The target in this talk is the CRM domain-containing protein from a Gammaproteobacteria bacterium, and the chain shown may be just one domain of it.

Target sequence: MHLSNADKKRFRTIGHKLNPVVIIAQKGLTENIRKEIERALTKQEVIKIKLITCSREDKKAMTEFICGKFGAQCIQSIGHMILLYRSSQKAEPRSS

Starting binder, a 73-residue minibinder: MSIEELKEMFSDLYEEIEDLAEDGSEELEELEDRVYDAYSKLWDYLEDDDEDEEEILEIGANVYEEIYRALHN

In silico complex, binder last:
């Protein structure tokens, strides 16, 4: 799943206006939050999540974990916010 | 100073503005927009490998100083 640099730039501009769909704090990725993220990614290709972590390193690790879990790509991370992208279409059949 | 370090500075500034902007101030929202735009350009640079690294750093640092000063009077 590859997003062009031009599309990433466009989505970052759109992302600024987005409200976060969930807030993830010290309790982490709870089942209710997981369901909300999946629901949001089903409706929209780009979503914003607010991550409240203790350090820059923790934010990076949680971001990678979330991306892996949902098959999403982080296209921006600023302050407490991250933007996730997931195509509504899966990659072509060659990557089953 | 590197592009990554300047990005972190803007990210910290954005975080500070996020907390203050809960009051709905138009001035804070404008500063937030400026920080976001500057941060996004630095992010784009890291993906595009722009030859104007020194110019981007200089512009970014000046923008950071202006916003920091406006935020802190």
């Amino acid at each position: 799943m590859h997003l062009s640099n031009a599309d990433k730039k466009r989505f970052r501009t759109i992302g600024h206006k987005l409200n976060p769909v969930v807030i993830i704090a010290q309790k982490g990725l709870t089942e209710n939050i997981r369901k909300e993220i999946e629901r949001a990614l089903t409706k929209q290709e780009v979503i914003k999540i607010k991550l409240i972590t203790c350090s820059r390193e923790d934010k990076k690790a949680m971001t990678e974990f979330i991306c892996g879990k949902f098959g999403a790509q982080c296209i921006q991370s600023i302050g407490h916010m991250i933007l996730l992208y997931r195509s509504s279409q899966k990659a072509e059949p060659r990557s089953s | 100073m590197s592009i990554e370090e300047l990005k972190e500075m803007f990210s910290d500034l954005y975080e500070e503005i996020e907390d203050l902007a809960e009051d709905g101030s138009e001035e804070l929202e404008e500063l937030e927009d400026r920080v976001y735009d500057a941060y996004s350009k630095l992010w784009d640079y890291l993906e595009d490998d722009d030859e104007d690294e020194e110019e981007i750093l200089e512009i970014g640092a000046n923008v950071y100083e202006e916003i920091y000063r406006a935020l802190h009077n």

Every structure and every outcome described here was computed by a prediction model, and none of it has been tested at the bench.

The first variant carried a single mutation, Tyr39→Val, in the binder's second helix. It was predicted to bind about as well as the template, so the template stayed as it was. Tyr39 had lain against the target's Gln76, Ser77 and Ile78, and its side chain had hydrogen-bonded to the backbone of Ser77. Val39 kept only the contact with Ile78. A modest greasy side chain was apparently enough here, probably because Ile78 is itself greasy and the lost hydrogen bond was worth little in the model.

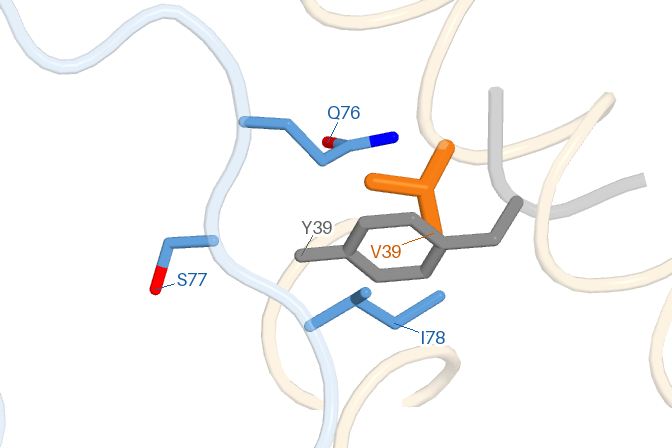
Close-up of Tyr39→Val, with the old side chain in gray, the new one in orange, and the target's Gln76, Ser77 and Ile78 in blue. Here and below, any dashes link polar atoms that lie close in one sampled model; the text counts only contacts that most of the models share.

The second variant changed Val35→Ile, also in helix 2. The modelled interaction got stronger, and Ile35 was carried forward into the template. The contacts do not really explain it. Residue 35 only grazed the target's Ile78 before the mutation, and it only grazed it afterwards. Around it there was some reshuffling: the binder's Glu15 gave up a hydrogen bond to the target's His80 but now touched Gly79, while the binder's Glu32 came to rest against His16. Isoleucine is one carbon larger than valine, and that extra bulk may have helped indirectly, but this is a guess.

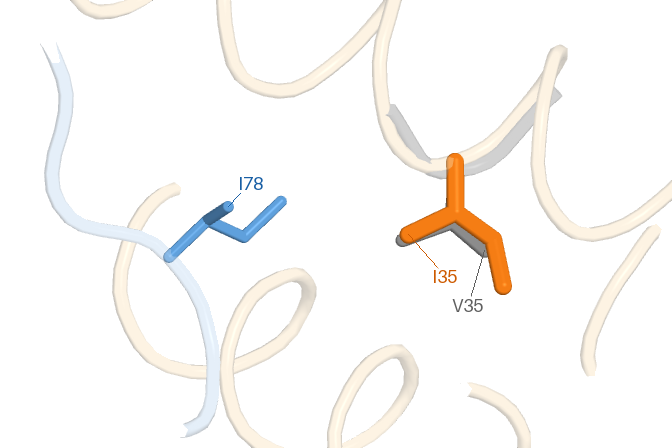
Close-up of Val35→Ile, with the target's Ile78 drawn.

Next came a double variant, Ser40→Tyr/Trp43→Ile. It was predicted to bind worse, and the template kept Ser40 and Trp43. Trp43 had been a broad contact, covering the target's Arg12, Ile75, Gln76 and Ser77; Ile43 scarcely reached Arg12. Tyr40, for its part, gained ground, lying on Lys9 and Arg12 and hydrogen-bonding to the backbone of Lys9, though Ser40's hydrogen bond to Gln76 was gone. The likelier weak point is position 43, where isoleucine has neither tryptophan's size nor any charge to offer Arg12. The two mutations came together, however, so that stays an inference.

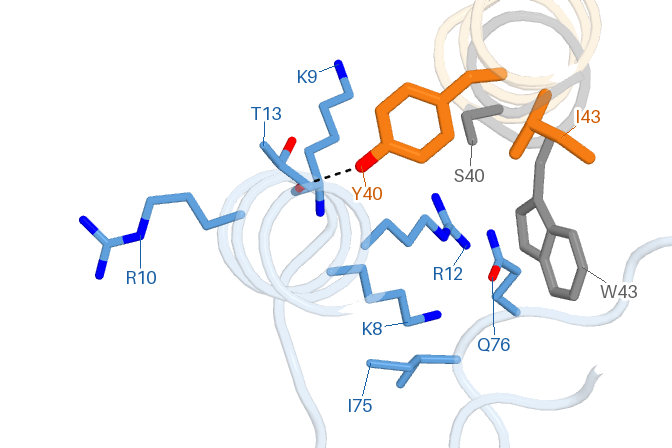
Close-up of Ser40→Tyr and Trp43→Ile, with the target's Lys8, Lys9, Arg10, Arg12, Thr13, Ile75 and Gln76 drawn.

Position 43 changed again in the following variant, Tyr36→Phe/Trp43→Glu. This time the pair was predicted to bind better, and both mutations entered the template. Glu43 gave up the tryptophan's contacts with the target's Ile75 and Ser77, but it formed a salt bridge with Arg12 and a hydrogen bond to Gln76. Phe36 lost the tyrosine's hydrogen bond to the backbone of Arg12 and kept its contacts with His16 and Gln76. A negative charge facing a positive arginine is a natural match, and that may be where the gain arose, although nothing here separates the two mutations.

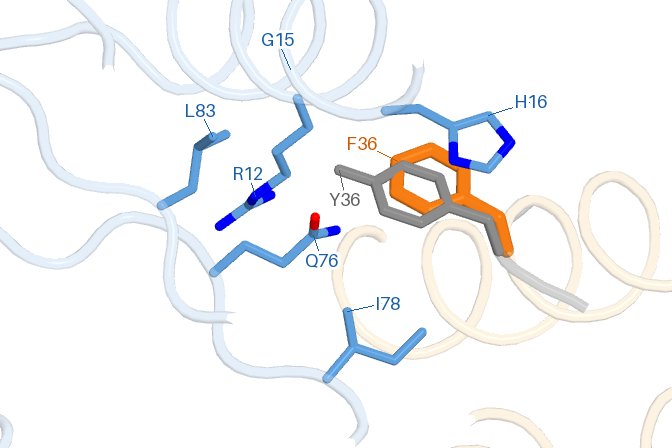
Close-up of Tyr36→Phe, with the target's Arg12, Gly15, His16, Gln76, Ile78 and Leu83 drawn.

A triple variant followed: Glu15→Ala/Ser40→Met/Ile67→Val. The modelled interaction got stronger once more, and all three mutations were carried forward. Ala15, though far smaller than glutamate, still touched the target's Gly79 and His80. Met40 reached Lys9 and Arg12, where Ser40 had only brushed Gln76. Residue 67, in the third helix, had no steady contact with the target in either form. Methionine is long and flexible, and could plausibly lie along the greasy stretches of lysine and arginine side chains. How the credit divides among the three cannot be told.

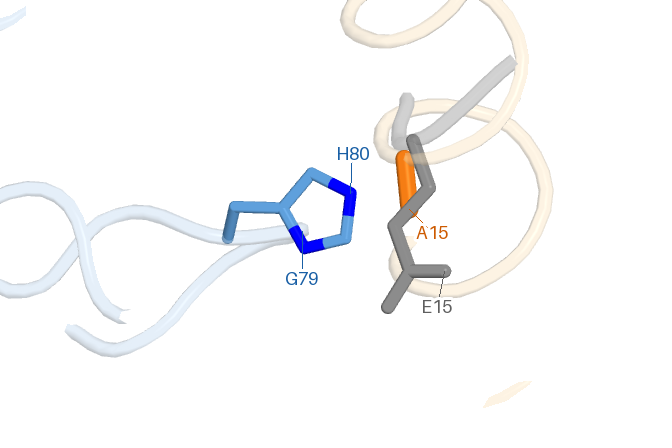
Close-up of Glu15→Ala, with the target's Gly79 and His80 drawn.

The next variant held one mutation, Ser11→Leu, in helix 1. It was predicted to bind far worse, and the template was unchanged. In the template, Ser11 sat against the target's Ile78, and its side chain hydrogen-bonded to the backbone of Gly79. With leucine there, the model no longer settled on a trustworthy arrangement of the two proteins, so there are no new contacts to interpret. Leucine is bulkier than serine and cannot make that hydrogen bond; either difference could be to blame.

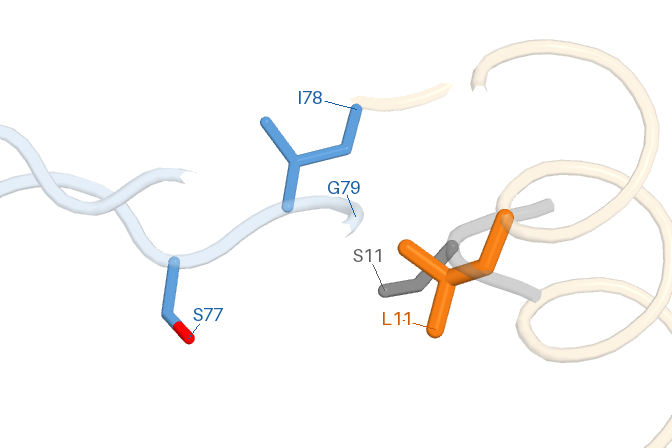
Close-up of Ser11→Leu, with the target's Ser77, Ile78 and Gly79 drawn.

Then came Tyr39→Ile/Glu47→Tyr. The modelled interaction got much weaker, and neither mutation was kept. Ile39 held on to the target's Ile78 without the hydrogen bond to Ser77's backbone, much as valine had done at no clear cost. At position 47, the glutamate had formed a salt bridge with Arg12, and its own backbone had hydrogen-bonded to Asn5. Tyr47 lay against both of those target residues and hydrogen-bonded to Arg12, but it carried no charge. Losing an acid beside a basic residue is the more plausible cause, though the pair was not separated.

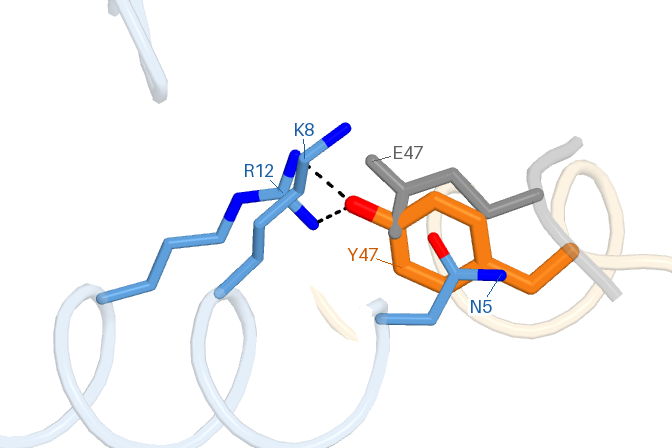
Close-up of Glu47→Tyr, with the target's Asn5, Lys8 and Arg12 drawn.

Phe36→Asn was tested alone. Predicted binding held level, and Phe36 remained in the template. The phenylalanine had touched the target's Arg12, His16 and Gln76, whereas Asn36 kept only His16. Meanwhile the binder's Met40 picked up a contact with Thr13. Swapping an aromatic ring for a small polar group without a visible penalty suggests that the ring was not doing essential work at this spot.

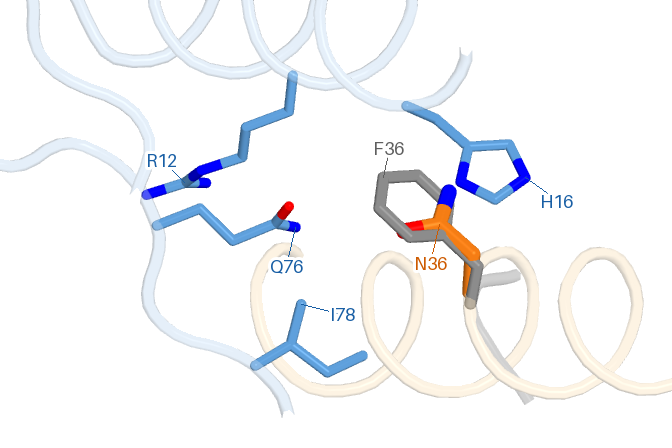
Close-up of Phe36→Asn, with the target's Arg12, His16, Gln76 and Ile78 drawn.

In the next variant the mutations were Glu32→Thr/Tyr39→Leu. It was predicted to bind far worse, and the template stood. Glu32, in helix 2, had rested on the target's His16; Thr32 hardly met it. Leu39 still covered Ile78 but, like the other greasy replacements there, dropped the hydrogen bond to the backbone of Ser77. Threonine is shorter than glutamate and uncharged, so position 32 is a reasonable suspect. Even so, this leucine had not been seen on its own.

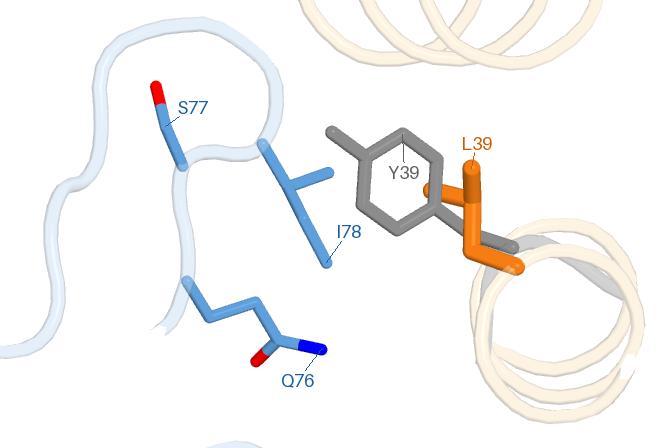
Close-up of Tyr39→Leu, with the target's Gln76, Ser77 and Ile78 drawn.

Glu8→Pro/Glu43→Val came next, with one mutation in each of the first two helices. The modelled interaction became much weaker, and both glutamates stayed. Each had made a salt bridge: Glu8 with the target's Arg56, and Glu43 with Arg12, plus a hydrogen bond from Glu43 to Gln76. Neither proline nor valine can replace a charge. The model gave no dependable placement for this variant, so the new contacts cannot be read. Losing two acids that faced arginines is a sufficient suspicion, and proline is also a poor fit inside most helices.

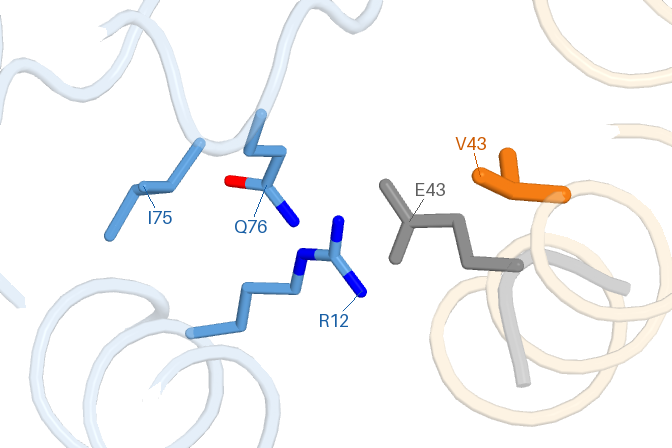
Close-up of Glu43→Val, with the target's Arg12, Ile75 and Gln76 drawn.

The variant after that combined Tyr14→Trp/Asp33→Ser. It too was predicted to bind far worse, and nothing was carried forward. Trp14 kept touching the target's His16, Ile78 and Gly79, losing only the tyrosine's hydrogen bond to His16. Position 33 changed more. Asp33 had hydrogen-bonded to His16 and formed a salt bridge with Lys17, while Ser33 had no steady contact at all. The missing negative charge at 33 may well have mattered most, but the trial does not prove it.

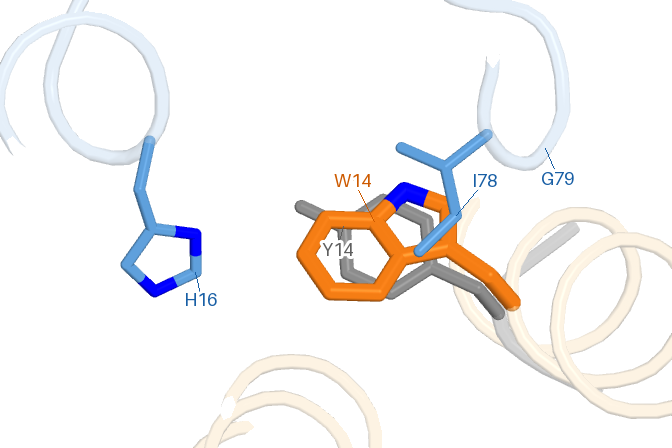
Close-up of Tyr14→Trp, with the target's His16, Ile78 and Gly79 drawn.

Glu32→Tyr/Tyr39→Ile brought two familiar positions together. The pair was predicted to bind worse, and the template was left alone. Tyr32 still rested on the target's His16, so contact alone was not the difference. Ile39 again kept Ile78 and lost the hydrogen bond to Ser77's backbone. Farther off, the binder's Glu8 no longer lay against Arg56. Replacing the acid at 32 with a neutral ring is one possible cause, and this pair could not settle it.

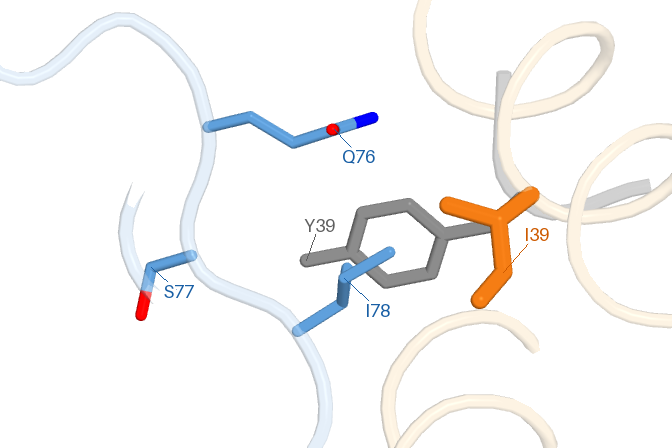
Close-up of Tyr39→Ile, with the target's Gln76, Ser77 and Ile78 drawn.

Helix 1 was the setting for Tyr14→Lys/Glu18→His. The modelled interaction got far weaker, and the template did not move. Tyr14 had touched the target's His16, Ile78 and Gly79. Glu18 had covered Gly79, His80 and Met81, with its side chain hydrogen-bonded to the backbone of His80. No reliable arrangement emerged for the new pair. The mutations added a positive lysine and removed a negative glutamate, an unpromising shift against a surface rich in basic residues, though the two effects remain tangled.

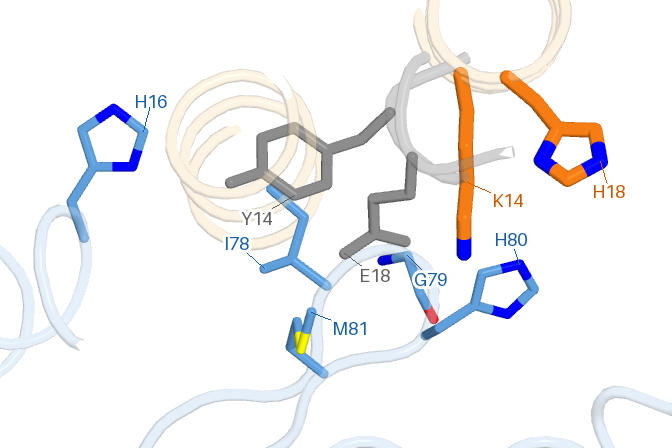
Close-up of Tyr14→Lys and Glu18→His, with the variant laid onto the earlier design's pose and the target's His16, Ile78, Gly79, His80 and Met81 drawn.

Position 14 returned in Glu8→Asp/Tyr14→Thr. Here the variant was predicted to bind better, and both mutations joined the template. Asp8, one carbon shorter than glutamate, kept both the contact and the salt bridge with the target's Arg56. Thr14 let go of His16 but stayed on Ile78 and Gly79. Nearby, the binder's Phe36 shifted from Gln76 to Thr13. A small side chain evidently sufficed at 14 in the model, but the contacts do not show why the whole should be stronger, nor which mutation helped.

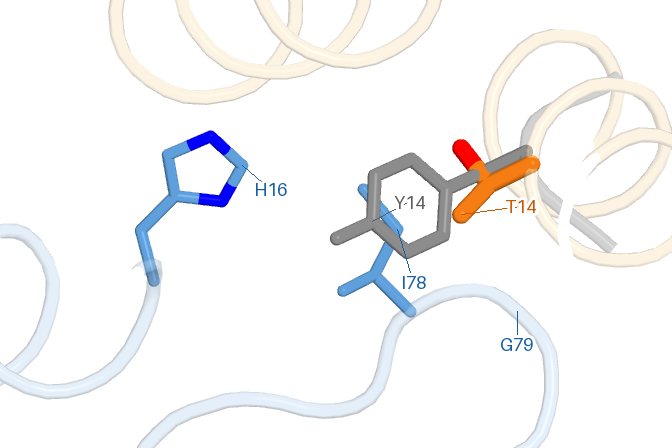
Close-up of Tyr14→Thr, with the target's His16, Ile78 and Gly79 drawn.

The next triple was Asp8→Glu/Phe36→Tyr/Asp48→Gly. It was predicted to bind worse, and the template kept Asp8, Phe36 and Asp48. Glu8 preserved the salt bridge with the target's Arg56. Tyr36 actually gained contacts, reaching Gln76 and Ile78 and hydrogen-bonding to Gln76 and to the backbone of Arg12. Asp48 was the one that lost everything: its hydrogen bond to Asn5 and its salt bridge with Lys9 vanished, since glycine has no side chain to make them. That makes 48 the leading suspect, not a proven one.

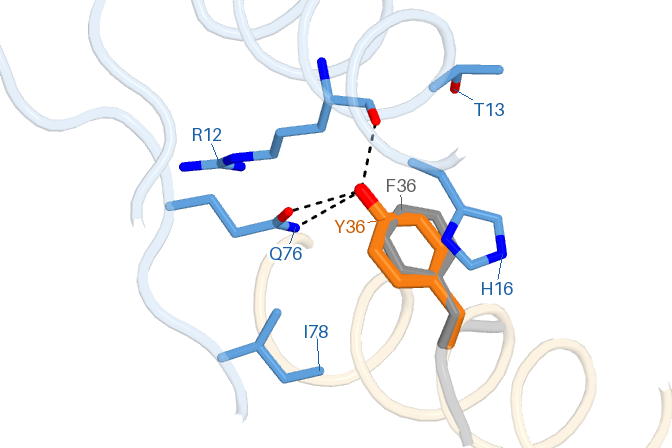
Close-up of Phe36→Tyr, with the target's Arg12, Thr13, His16, Gln76 and Ile78 drawn.

Glu32→Tyr then appeared by itself. The modelled interaction weakened, and Glu32 stayed. This is a useful isolation, because Tyr32 again lay against the target's His16 just as the glutamate had. Having kept the contact and lost ground anyway, the variant suggests that the negative charge at 32 was worth something near this basic surface.

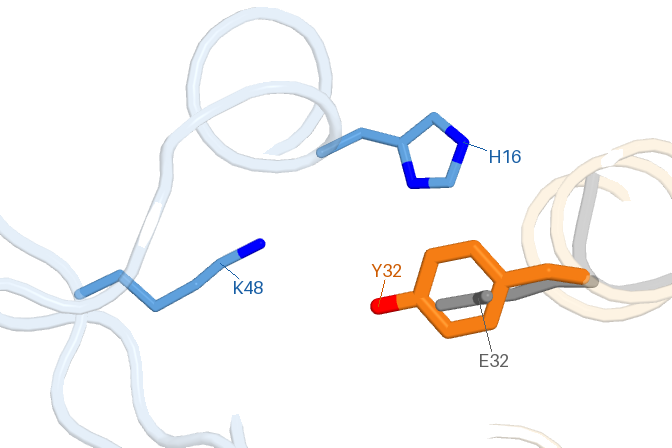
Close-up of Glu32→Tyr, with the target's His16 and Lys48 drawn.

Tyr39→Ile also got a trial of its own. Predicted binding was essentially unchanged, and the template kept its tyrosine. Ile39 stayed on the target's Ile78 and lost the hydrogen bond to the backbone of Ser77, while the binder's Phe36 gained a contact with Ile78 and its Ser11 lost one. As with valine, a greasy side chain seems to have been an adequate stand-in for the ring.

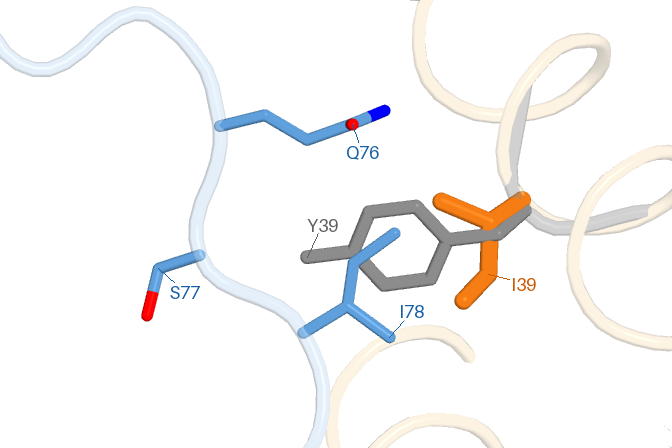
Close-up of Tyr39→Ile as a single mutation, with the target's Gln76, Ser77 and Ile78 drawn.

Ala21→Ser/Tyr39→Ile added a loop mutation to that same change. The outcome was again level with the template, which was not replaced. Residue 21 had no steady contact with the target as alanine or as serine, and the shifts around Ile39 matched those of the single mutation. A small swap away from the interface would be expected to do little, and here it did.

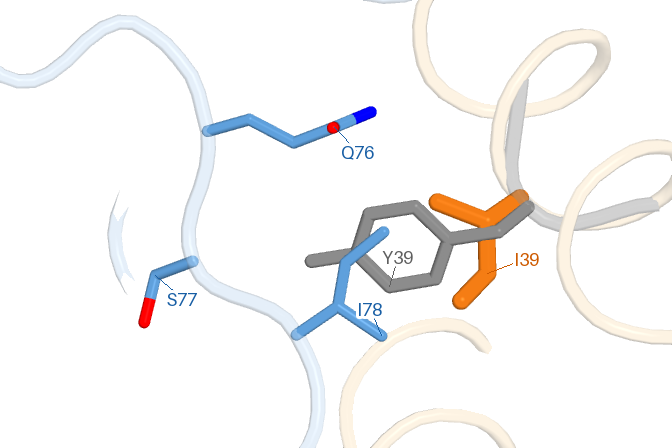
Close-up of Tyr39→Ile from the variant that also carried Ala21→Ser, with the target's Gln76, Ser77 and Ile78 drawn.

The best design overall was therefore the template set by Glu8→Asp/Tyr14→Thr, which also carried Ile35, Phe36, Glu43, Ala15, Met40 and Val67. It was predicted to bind far better than the starting binder.

Final binder sequence: MSIEELKDMFSDLTAEIEDLAEDGSEELEELEDRIFDAYMKLEDYLEDDDEDEEEILEIGANVYEEVYRALHN

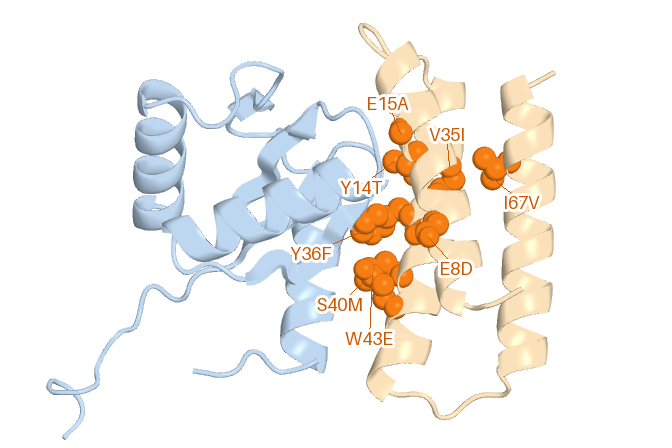
The whole final complex, with the target in pale blue, the binder in pale orange, and the side chains that differ from the start shown as orange spheres.

What does this target want from a binder? Above all, the predictions favor acids facing its basic residues. In the final model, the binder's Asp8 and Asp12 pair with the target's Arg56, Asp33 with Lys17, Glu43 and Glu47 with Arg12, and Asp44 and Asp48 with Lys9. Variants that removed the acid at 8, 33, 43, 47 or 48 all fared worse, though always alongside other mutations, so no single one of those positions is proven. Asp12 and Asp44 were never varied. Glu32 has the clearest support, because tyrosine there weakened the prediction on its own.

Where helix 1 meets the target's Ile78, Gly79 and His80, the predictions favor compact side chains. Serine at 11 is the firmest case, since leucine alone was very costly. Threonine at 14 and alanine at 15 both arrived within stronger combinations. Glu18 is worth keeping, with the caution that it was changed only together with position 14.

Positions 36 and 39 are forgiving. Asparagine at 36, and valine or isoleucine at 39, each held level when tested alone, so a greasy contact with Ile78 seems to be enough at 39. Methionine suits 40, next to Lys9 and Arg12, with its share of the credit unresolved. Isoleucine at 35 helped on its own, for reasons the contacts do not reveal.

The things to avoid are bulk at 11, neutral replacements for the acids of helix 2, and added positive charge where helix 1 meets the target. A new side chain that still touches the target is not a safe substitute if the charge has gone.